The binder covers a surface of strands and helices on a K Homology domain-containing protein from Methanomicrobia. The binder is a nanobody (VHH), whose CDR2 and adjoining framework run along the target's N-terminal strand, backbone to backbone, while CDR3 lies across a neighboring patch of hydrophobic and charged side chains.

Target sequence: MVTQYVRIPQDRIGVLIGHNGIVKENIEKKSDSRIEVDSTEGEVYIEGIEGGDPLKVLRVADVINAIGRGFSPENAFLLLDDESLLFDVISIAHLTPKTLKRIKGRVIGRNGRTRRVIEDITGVKISVYGKSIGIIGYPHQAIAAHDAIEMLINGSPHSAVYSFLEKKQRAEERFFFADDKRR

Starting nanobody: EVQLVESGGRLVRTGGSLRLSCAASGFTFSNYNMGWFRQAPGKEREVVAAIDSEGDVITHASFVKGRFTISRDNAKNTVYLQMNSLKPEDTAVYYCAAKRLGRWFLPSSIDYWGQGTQVTVSS

Co-folded model of the target and the binder:
């Protein structure tokens, strides 16, 4: 049995709790957990209830962390609904405020286009919020998206990033087709 | 090549304190979730504490009961375990562990392990 602690931004606490507490309540019911929120410090404490599934409890911290990093409750709940999904974080907290704004702009792109292209190629969900970039996706796709975003952070042209992702996707398909091909 | 090198394990008296360190190299430390496991003779390796890549999510086993604190310094590529109010049952080899994705702290899910450092707590 484990206890979990998650710190989230104070301005995301309302999203975690939801209207009349419905978001928090839904998490607790789906995961057989008890969640305590300290609104003054942005601190969230999670314990599993006796007789509950401890694996579901372990995923609650990811759901709460994803909400804290800018994901909607609907997108964060995917982590409870599909045990194959993972939550990954890229920190940009070490950057100056000016560089941070520029990098966030590169990752989002004009009218959100860059984020959408990465999401479309990889199938992940991306949130750019505060001092981090969050990724929800299946393991190999989340790693590919993480690497693509690191390329953007390091100044790679957008076309090189998309080419990298396309090559990664084709490599995955070739491996899968070789194993499953019958014709 | 990936290396996780633990240090700080030694003999201490009951009620004493000890700080373990784990120096990491060969990967981008700030992208990895880090944890401490322990294994006593004849027992299975068990999670003690874990900390996500940002230091925002902390997990600890219920037997810790507030006595241990995990922390990390991404500038030094180091994760720490501060152990206070040590008991003889804390005697074990303590292992540093790294995983890139997920916060499930099962031994089978760990990407990299250290070689371990012995902690012995005497009465």
């Amino acid at each position: 049995m484990v206890t979990q602690y998650v710190r989230i931004p104070q301005d995301r606490i309302g999203v975690l709790i939801g209207h009349n507490g419905i978001v928090k309540e839904n998490i607790e019911k789906k995961s057989d957990s008890r969640i305590e929120v300290d609104s003054t410090e942005g601190e969230v404490y999670i314990e599993g209830i006796e007789g509950g599934d401890p694996l579901k409890v372990l995923r609650v911290a990811d759901v709460i962390n994803a909400i804290g990093r800018g994901f909607s409750p609907e997108n964060a709940f995917l982590l409870l609904d599909d045990e194959s999904l993972l939550f990954d974080v890229i920190s940009i907290a070490h950057l100056t405020p000016k560089t941070l704004k520029r990098i966030k702009g590169r990752v989002i792109g004009r009218n959100g286009r860059t984020r959408r292209v990465i999401e479309d190629i990889t199938g992940v969900k991306i949130s750019v919020y505060g001092k981090s970039i969050g990724i929800i996706g299946y393991p190999h796709q989340a790693i590919a998206a993480h690497d693509a975003i690191e390329m953007l952070i390091n100044g790679s042209p957008h076309s090189a990033v998309y080419s990298f992702l396309e090559k990664k996707q084709r490599a995955e398909e070739r491996f899968f087709f070789a194993d499953d091909k019958r014709r | 090549e990936v290396q996780l090198v633990e240090s700080g394990g030694r003999l201490v008296r009951t009620g004493g304190s000890l700080r373990l360190s784990c120096a990491a190299s060969g990967f981008t430390f700030s992208n990895y979730n880090m944890g401490w496991f322990r294994q006593a003779p004849g027992k299975e390796r068990e999670v003690v504490a874990a900390i996500d890549s940002e230091g925002d999510v902390i997990t600890h086993a219920s037997f810790v009961k507030g006595r241990f604190t995990i922390s990390r310094d991404n500038a030094k590529n180091t994760v720490y375990l501060q152990m206070n109010s040590l008991k003889p049952e804390d005697t074990a080899v303590y292992y540093c562990a790294a995983k890139r994705l997920g916060r499930w702290f099962l031994p089978s899910s760990i990407d990299y392990w250290g070689q371990g450092t012995q902690v012995t707590v005497s009465s």

Every structure described here, like every gain, loss or neutral result, is a computational estimate rather than a measurement. Residues are numbered sequentially along each chain, not by an antibody scheme. Each variant is made from, and compared with, the best design so far, called the parent.

## Variant 1: N31Y

N31Y, in CDR1, leaves predicted affinity about the same. N31 only grazes the target's helical residues H146 and E150, whereas tyrosine rests against both and hydrogen-bonds to E150. The added contacts bring no clear advantage, so the starting design remains the parent.

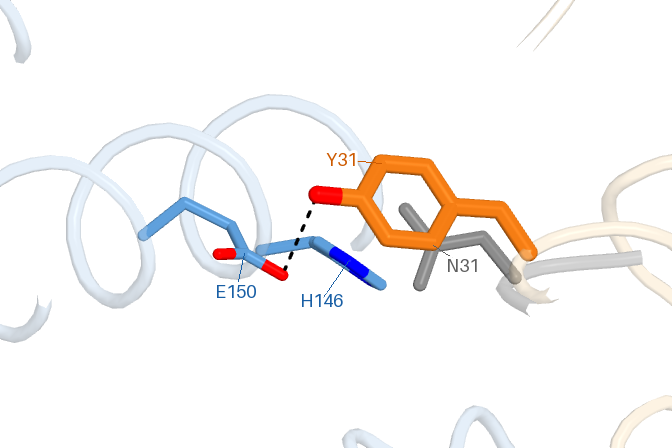
N31Y is shown with the old side chain in gray, the new one in orange, and target residues H146 and E150 in blue. These views use one predicted model apiece and draw its polar contacts as dashes; a bond that most other predictions lack is treated as absent in the text.

## Variant 2: T59M

The CDR2 mutation T59M gives a predicted loss. Threonine sits against V2 and Q4 on the target's first strand, and its short, branched side chain generally suits an extended backbone. The methionine variant cannot be placed reliably, so its contacts offer no explanation.

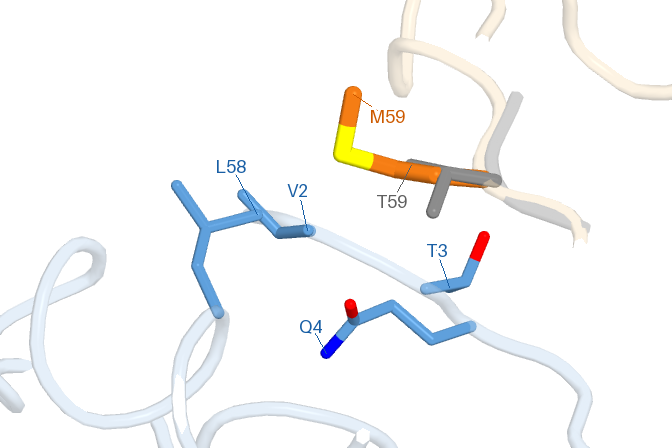
T59M is shown with target residues V2, T3, Q4 and L58.

## Variant 3: G102N

In CDR3, G102N is computed to be neutral and is not kept. Glycine makes only glancing contact with target L86 and F87. Asparagine hydrogen-bonds to target D62 and the F87 backbone, but the binder's R103 loses its own bond to that backbone, so the changes may cancel.

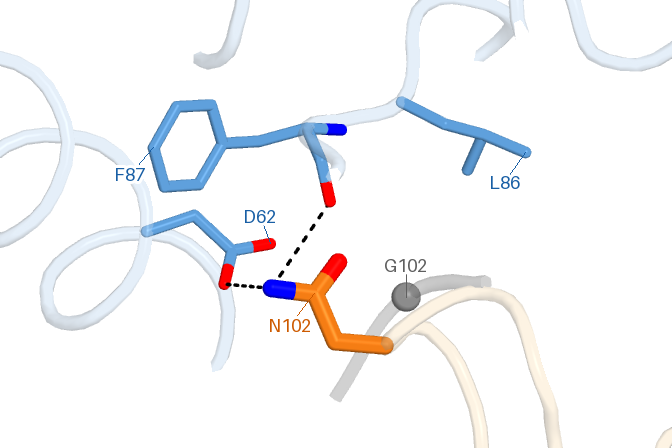
G102N appears beside target residues D62, L86 and F87.

## Variant 4: D56N

Predicted affinity is higher with D56N in CDR2. The residue keeps its backbone pairing with target R7 and trades a salt bridge to target R69 for a further hydrogen bond to R7. Meanwhile the binder's E54 takes over the bridge to R69, which suggests that one acidic partner is enough for that arginine. This variant becomes the parent.

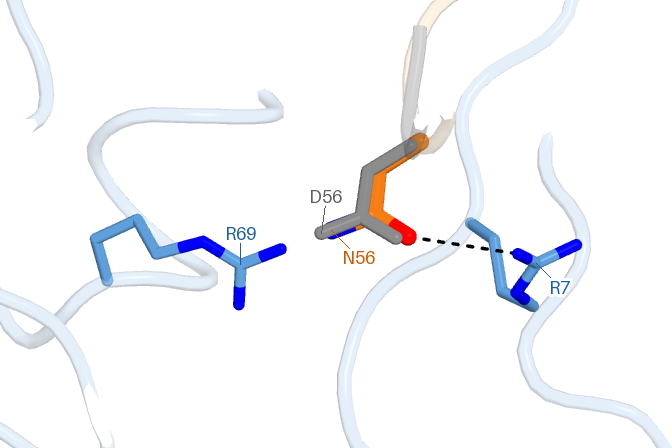
D56N is shown with target residues R7 and R69.

## Variant 5: R103F

The calculation favors R103F, in CDR3. Arginine forms a salt bridge with D62 on a target helix, while phenylalanine reaches D62 through a hydrogen bond from its backbone. Next door, the binder's G102 gains backbone pairing with target F87. The benefit may come from a better seated loop, since the ring itself shows no steady packing. R103F is carried forward.

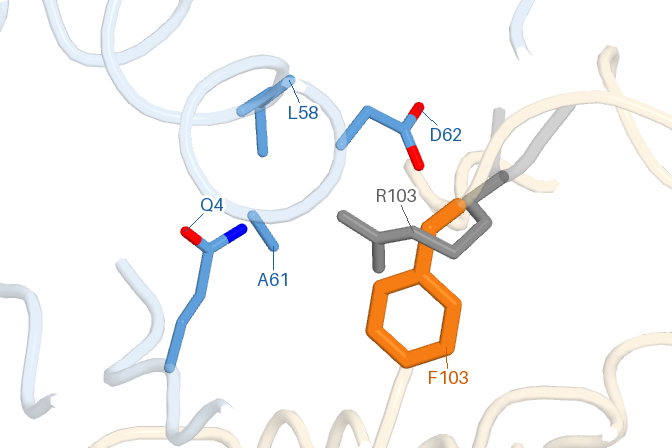
R103F is drawn among target residues Q4, L58, A61 and D62.

## Variant 6: D52S

D52S, in CDR2, brings a large predicted gain. Aspartate hydrogen-bonds to target N65, whereas serine has no lasting contact with the target. However, the binder's N56 now bonds to N65 and adds a bond to the target's R7 backbone. A small, neutral residue may let N56 settle and spare the cost of partly burying a charge. S52 joins the parent.

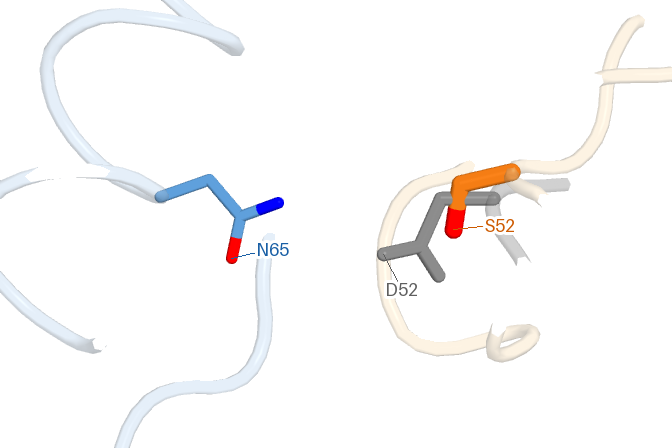
D52S is shown near target residue N65.

## Variant 7: G102N

On the updated parent, G102N is predicted to bind worse. Where glycine only brushes target D62 and F87, asparagine leans on L86 and bonds to the F87 backbone. Elsewhere, binder N31 loses its bond to target H146, and binder E54 and L101 lose their packing on target V89 and P139, respectively. Making room for a side chain may now disturb the fit, although the same mutation is neutral in the starting design.

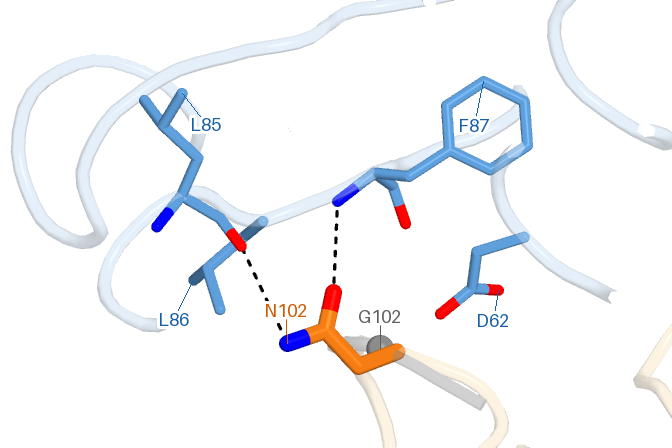
G102N appears with target residues D62, L85, L86 and F87.

## Variant 8: T59H

T59H in CDR2 is strongly disfavored by the calculation. Histidine retains contact with target Q4 and bonds to the T3 backbone, but gives up threonine's packing against V2. The binder's N31 and E54 also lose contacts. Together with T59M, this suggests that larger side chains fit poorly beside this strand.

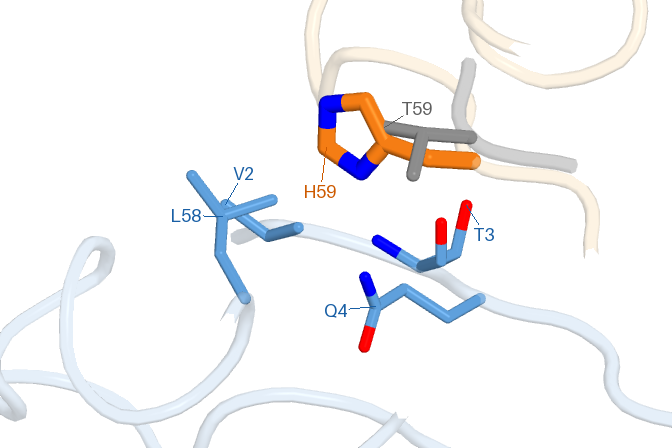
T59H is shown with target residues V2, T3, Q4 and L58.

## Variant 9: R100N

Predicted affinity is lower for the CDR3 mutation R100N. In this parent, arginine only skims target D88 and H146, and asparagine skims D88 alone. That small difference explains little. The cost may be indirect, as binder L101 slips off target P139 and binder E54 off target V89.

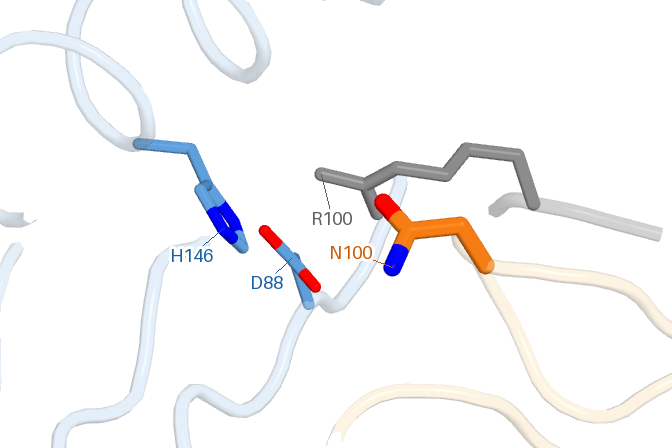
R100N is drawn beside target residues D88 and H146.

## Variant 10: I58P

A large predicted loss follows from I58P in CDR2. Isoleucine lies against target Y5 and pairs with it backbone to backbone. No reliable binding pose emerges for the variant, but proline lacks an amide hydrogen and restricts the backbone, so it plausibly disrupts the strand pairing.

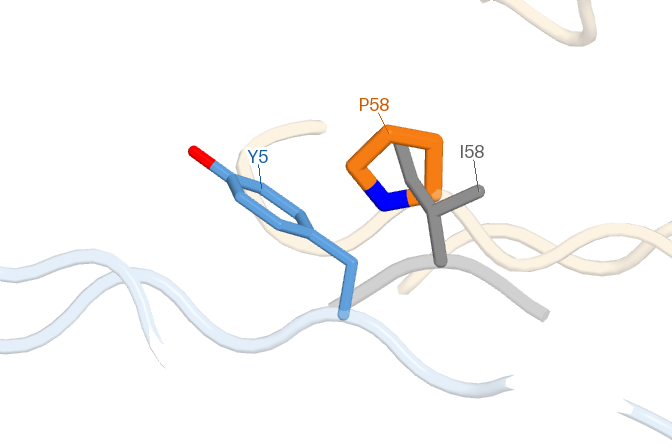
I58P is laid onto the parent's pose, next to target residue Y5.

## Variant 11: I58A

At the same position, I58A is computed to be unfavorable. Alanine preserves the backbone hydrogen bond with target Y5 but loses the packing against it. Strand pairing thus appears to be only part of this position's contribution, with a sizeable hydrophobic side chain supplying more. The parent keeps isoleucine.

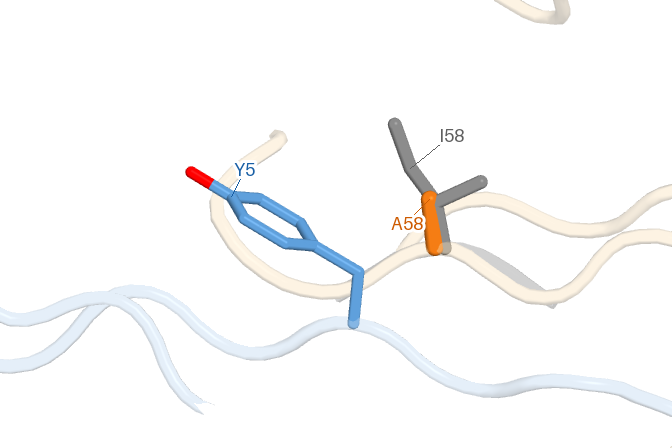
I58A is shown with target residue Y5.

## Variant 12: L101T

The CDR3 variant L101T is predicted to bind worse. Leucine spans L86 and D88 on a target strand and P139 and I143 on a target helix. Threonine reaches only the strand residues, so it is probably too short and polar to cover this largely hydrophobic patch.

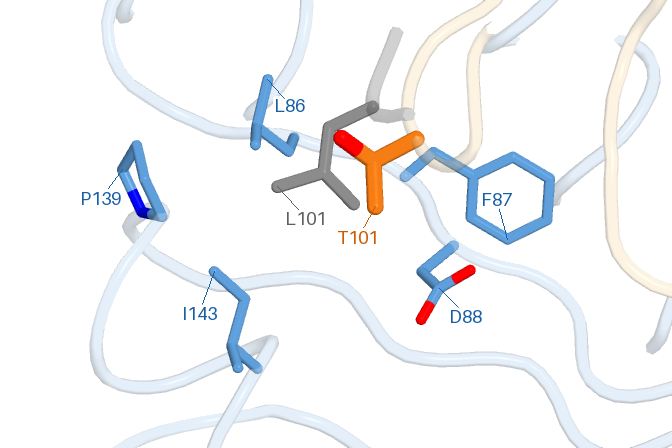
L101T appears among target residues L86, F87, D88, P139 and I143.

## Variant 13: N31Y+I58L

Combining N31Y in CDR1 with I58L in CDR2 yields a predicted gain. Tyrosine gives up asparagine's hydrogen bond to target H146 but still rests on it, and adds packing and a hydrogen bond with target E150. Leucine keeps both kinds of contact with target Y5, and binder E54 gains a bond to target S132.

Neither mutation is tested alone on this parent, and N31Y is neutral in the starting design, so the credit belongs to the pair. Both are carried forward.

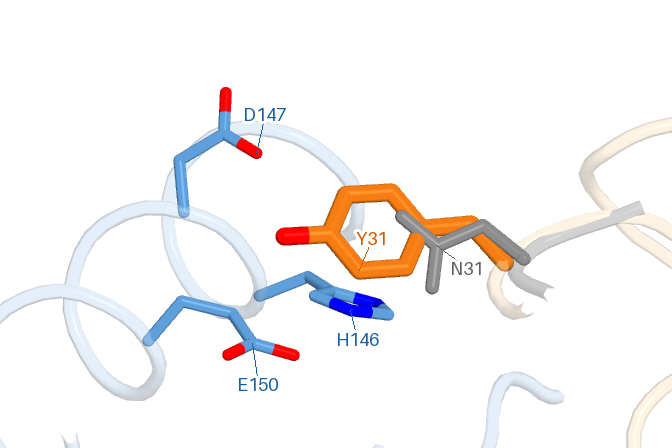
The N31Y mutation is shown with target residues H146, D147 and E150.

## Variant 14: L101D

Predicted affinity is much lower with L101D in CDR3. Of leucine's packing partners, aspartate keeps only target L86, and it brings a negative charge close to target D88. Repulsion on top of lost hydrophobic contact is the likely cause, and new hydrogen bonds from CDR2 do not make up for it.

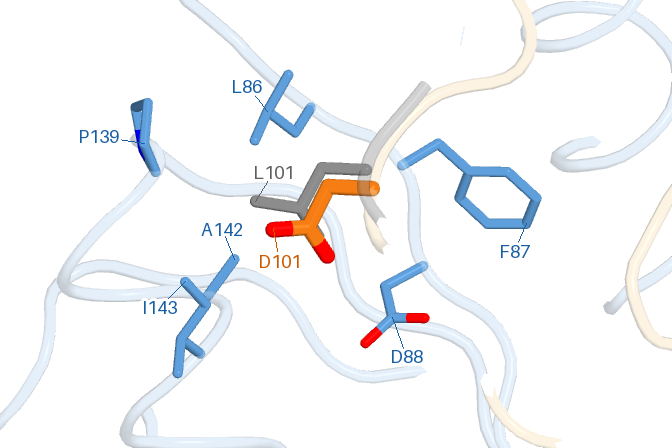
L101D is drawn with target residues L86, D88, P139 and I143.

## Variant 15: F103W

F103W, in CDR3, is disfavored by the calculation. Tryptophan gains packing against target A61, but the residue's backbone bond to target D62 disappears, as does the pairing of binder G102 with target F87. The larger ring may push the loop out of the arrangement that phenylalanine allows.

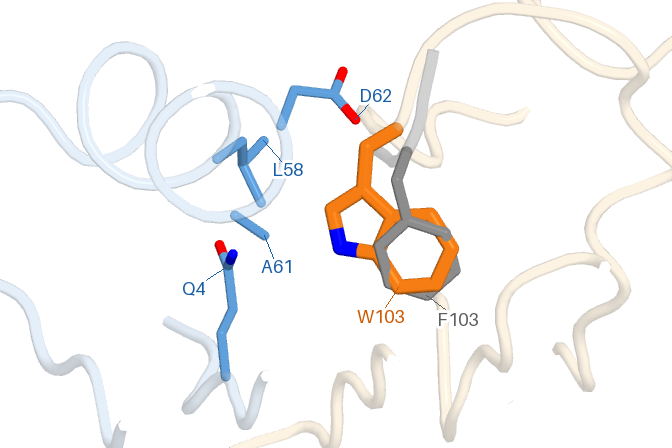
F103W appears with target residues Q4, L58, A61 and D62.

## Variant 16: Y31K+E54D

Y31K+E54D, spanning CDR1 and CDR2, gives a predicted loss. Lysine stays against target H146 and replaces tyrosine's contacts at E150 with salt bridges to target D147 and E150. At binder position 54, glutamate bridges to target R69, lies against V89 and S91 and bonds to S132, while the shorter aspartate hardly reaches that site. Binder N56 also loses hydrogen bonds. The weakened CDR2 contacts may outweigh the new salt bridges, though neither mutation is isolated.

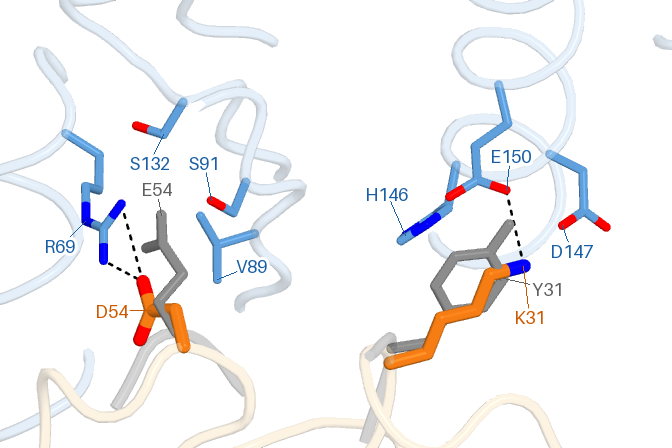
Y31K+E54D is shown with target residues R69, V89, S91, S132, H146, D147 and E150.

## Variant 17: L101I

L101I in CDR3 is computed to be unfavorable. Isoleucine still meets target L86, D88 and I143 but misses P139, and the neighboring binder R100 loses its packing on I143. The two side chains are equal in size and differ in branching, so shape seems to matter here as well as hydrophobicity.

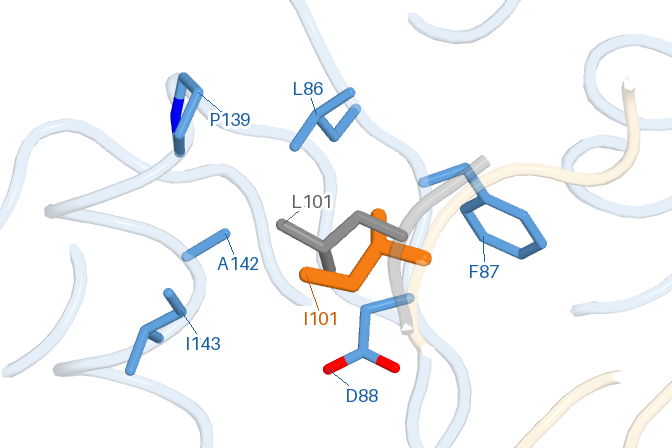
L101I is drawn among target residues L86, D88, P139 and I143.

## Variant 18: V57M

With V57M in CDR2, predicted affinity is essentially unchanged. Methionine keeps valine's contacts with target V6 and N65 and extends to A61. Hydrogen bonds from binder E54 to target S132 and from binder G102 to target F87 are lost, perhaps offsetting the extra packing. The parent retains valine.

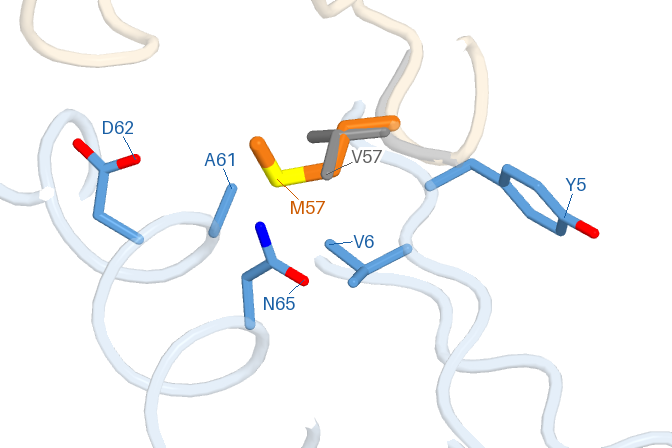
V57M appears with target residues Y5, V6, A61, D62 and N65.

## The highest-ranked design

The best design in the series is variant 13, which carries N31Y+D52S+D56N+I58L+R103F. It is predicted to bind far better than the starting nanobody, and its interface is modelled with confidence.

Final sequence: EVQLVESGGRLVRTGGSLRLSCAASGFTFSYYNMGWFRQAPGKEREVVAAISSEGNVLTHASFVKGRFTISRDNAKNTVYLQMNSLKPEDTAVYYCAAKRLGFWFLPSSIDYWGQGTQVTVSS

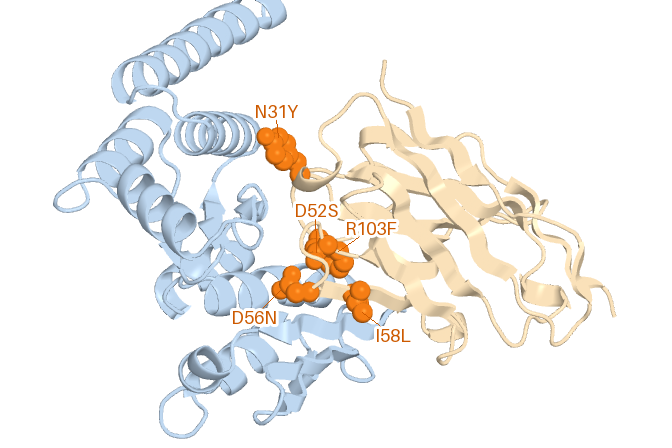
The whole final complex is shown with the target in pale blue, the binder in pale orange, and the side chains that differ from the start as orange spheres.

## What this target wants from a binder

The predictions favor a binder that pairs with the target's N-terminal segment, using the backbones of binder residues 56, 58, 60 and 62 to meet target R7, Y5, T3 and M1. Along this stretch, they prefer leucine or isoleucine at binder position 58 to cover Y5, and a compact threonine at 59. Nearby in CDR2, they favor neutral serine at 52 and asparagine at 56 over aspartates, with glutamate retained at 54 to reach target R69.

In CDR3, the calculations favor leucine at 101, which spans target L86, D88, P139 and I143 as no tested replacement does. They also prefer arginine at 100, near target D147, and glycine at 102 with phenylalanine at 103, whose backbones bond to target F87 and D62. In CDR1, tyrosine at 31 fits against target H146 and E150, though its predicted benefit appears only in the variant that also has I58L.

The changes to avoid, by these predictions, are above all proline in the paired strand, histidine at binder position 59 and a negative charge beside target D88. Methionine at 59 and tryptophan at 103 are also disfavored, and an added contact tends to bring no predicted gain when the surrounding interface loosens to accommodate it.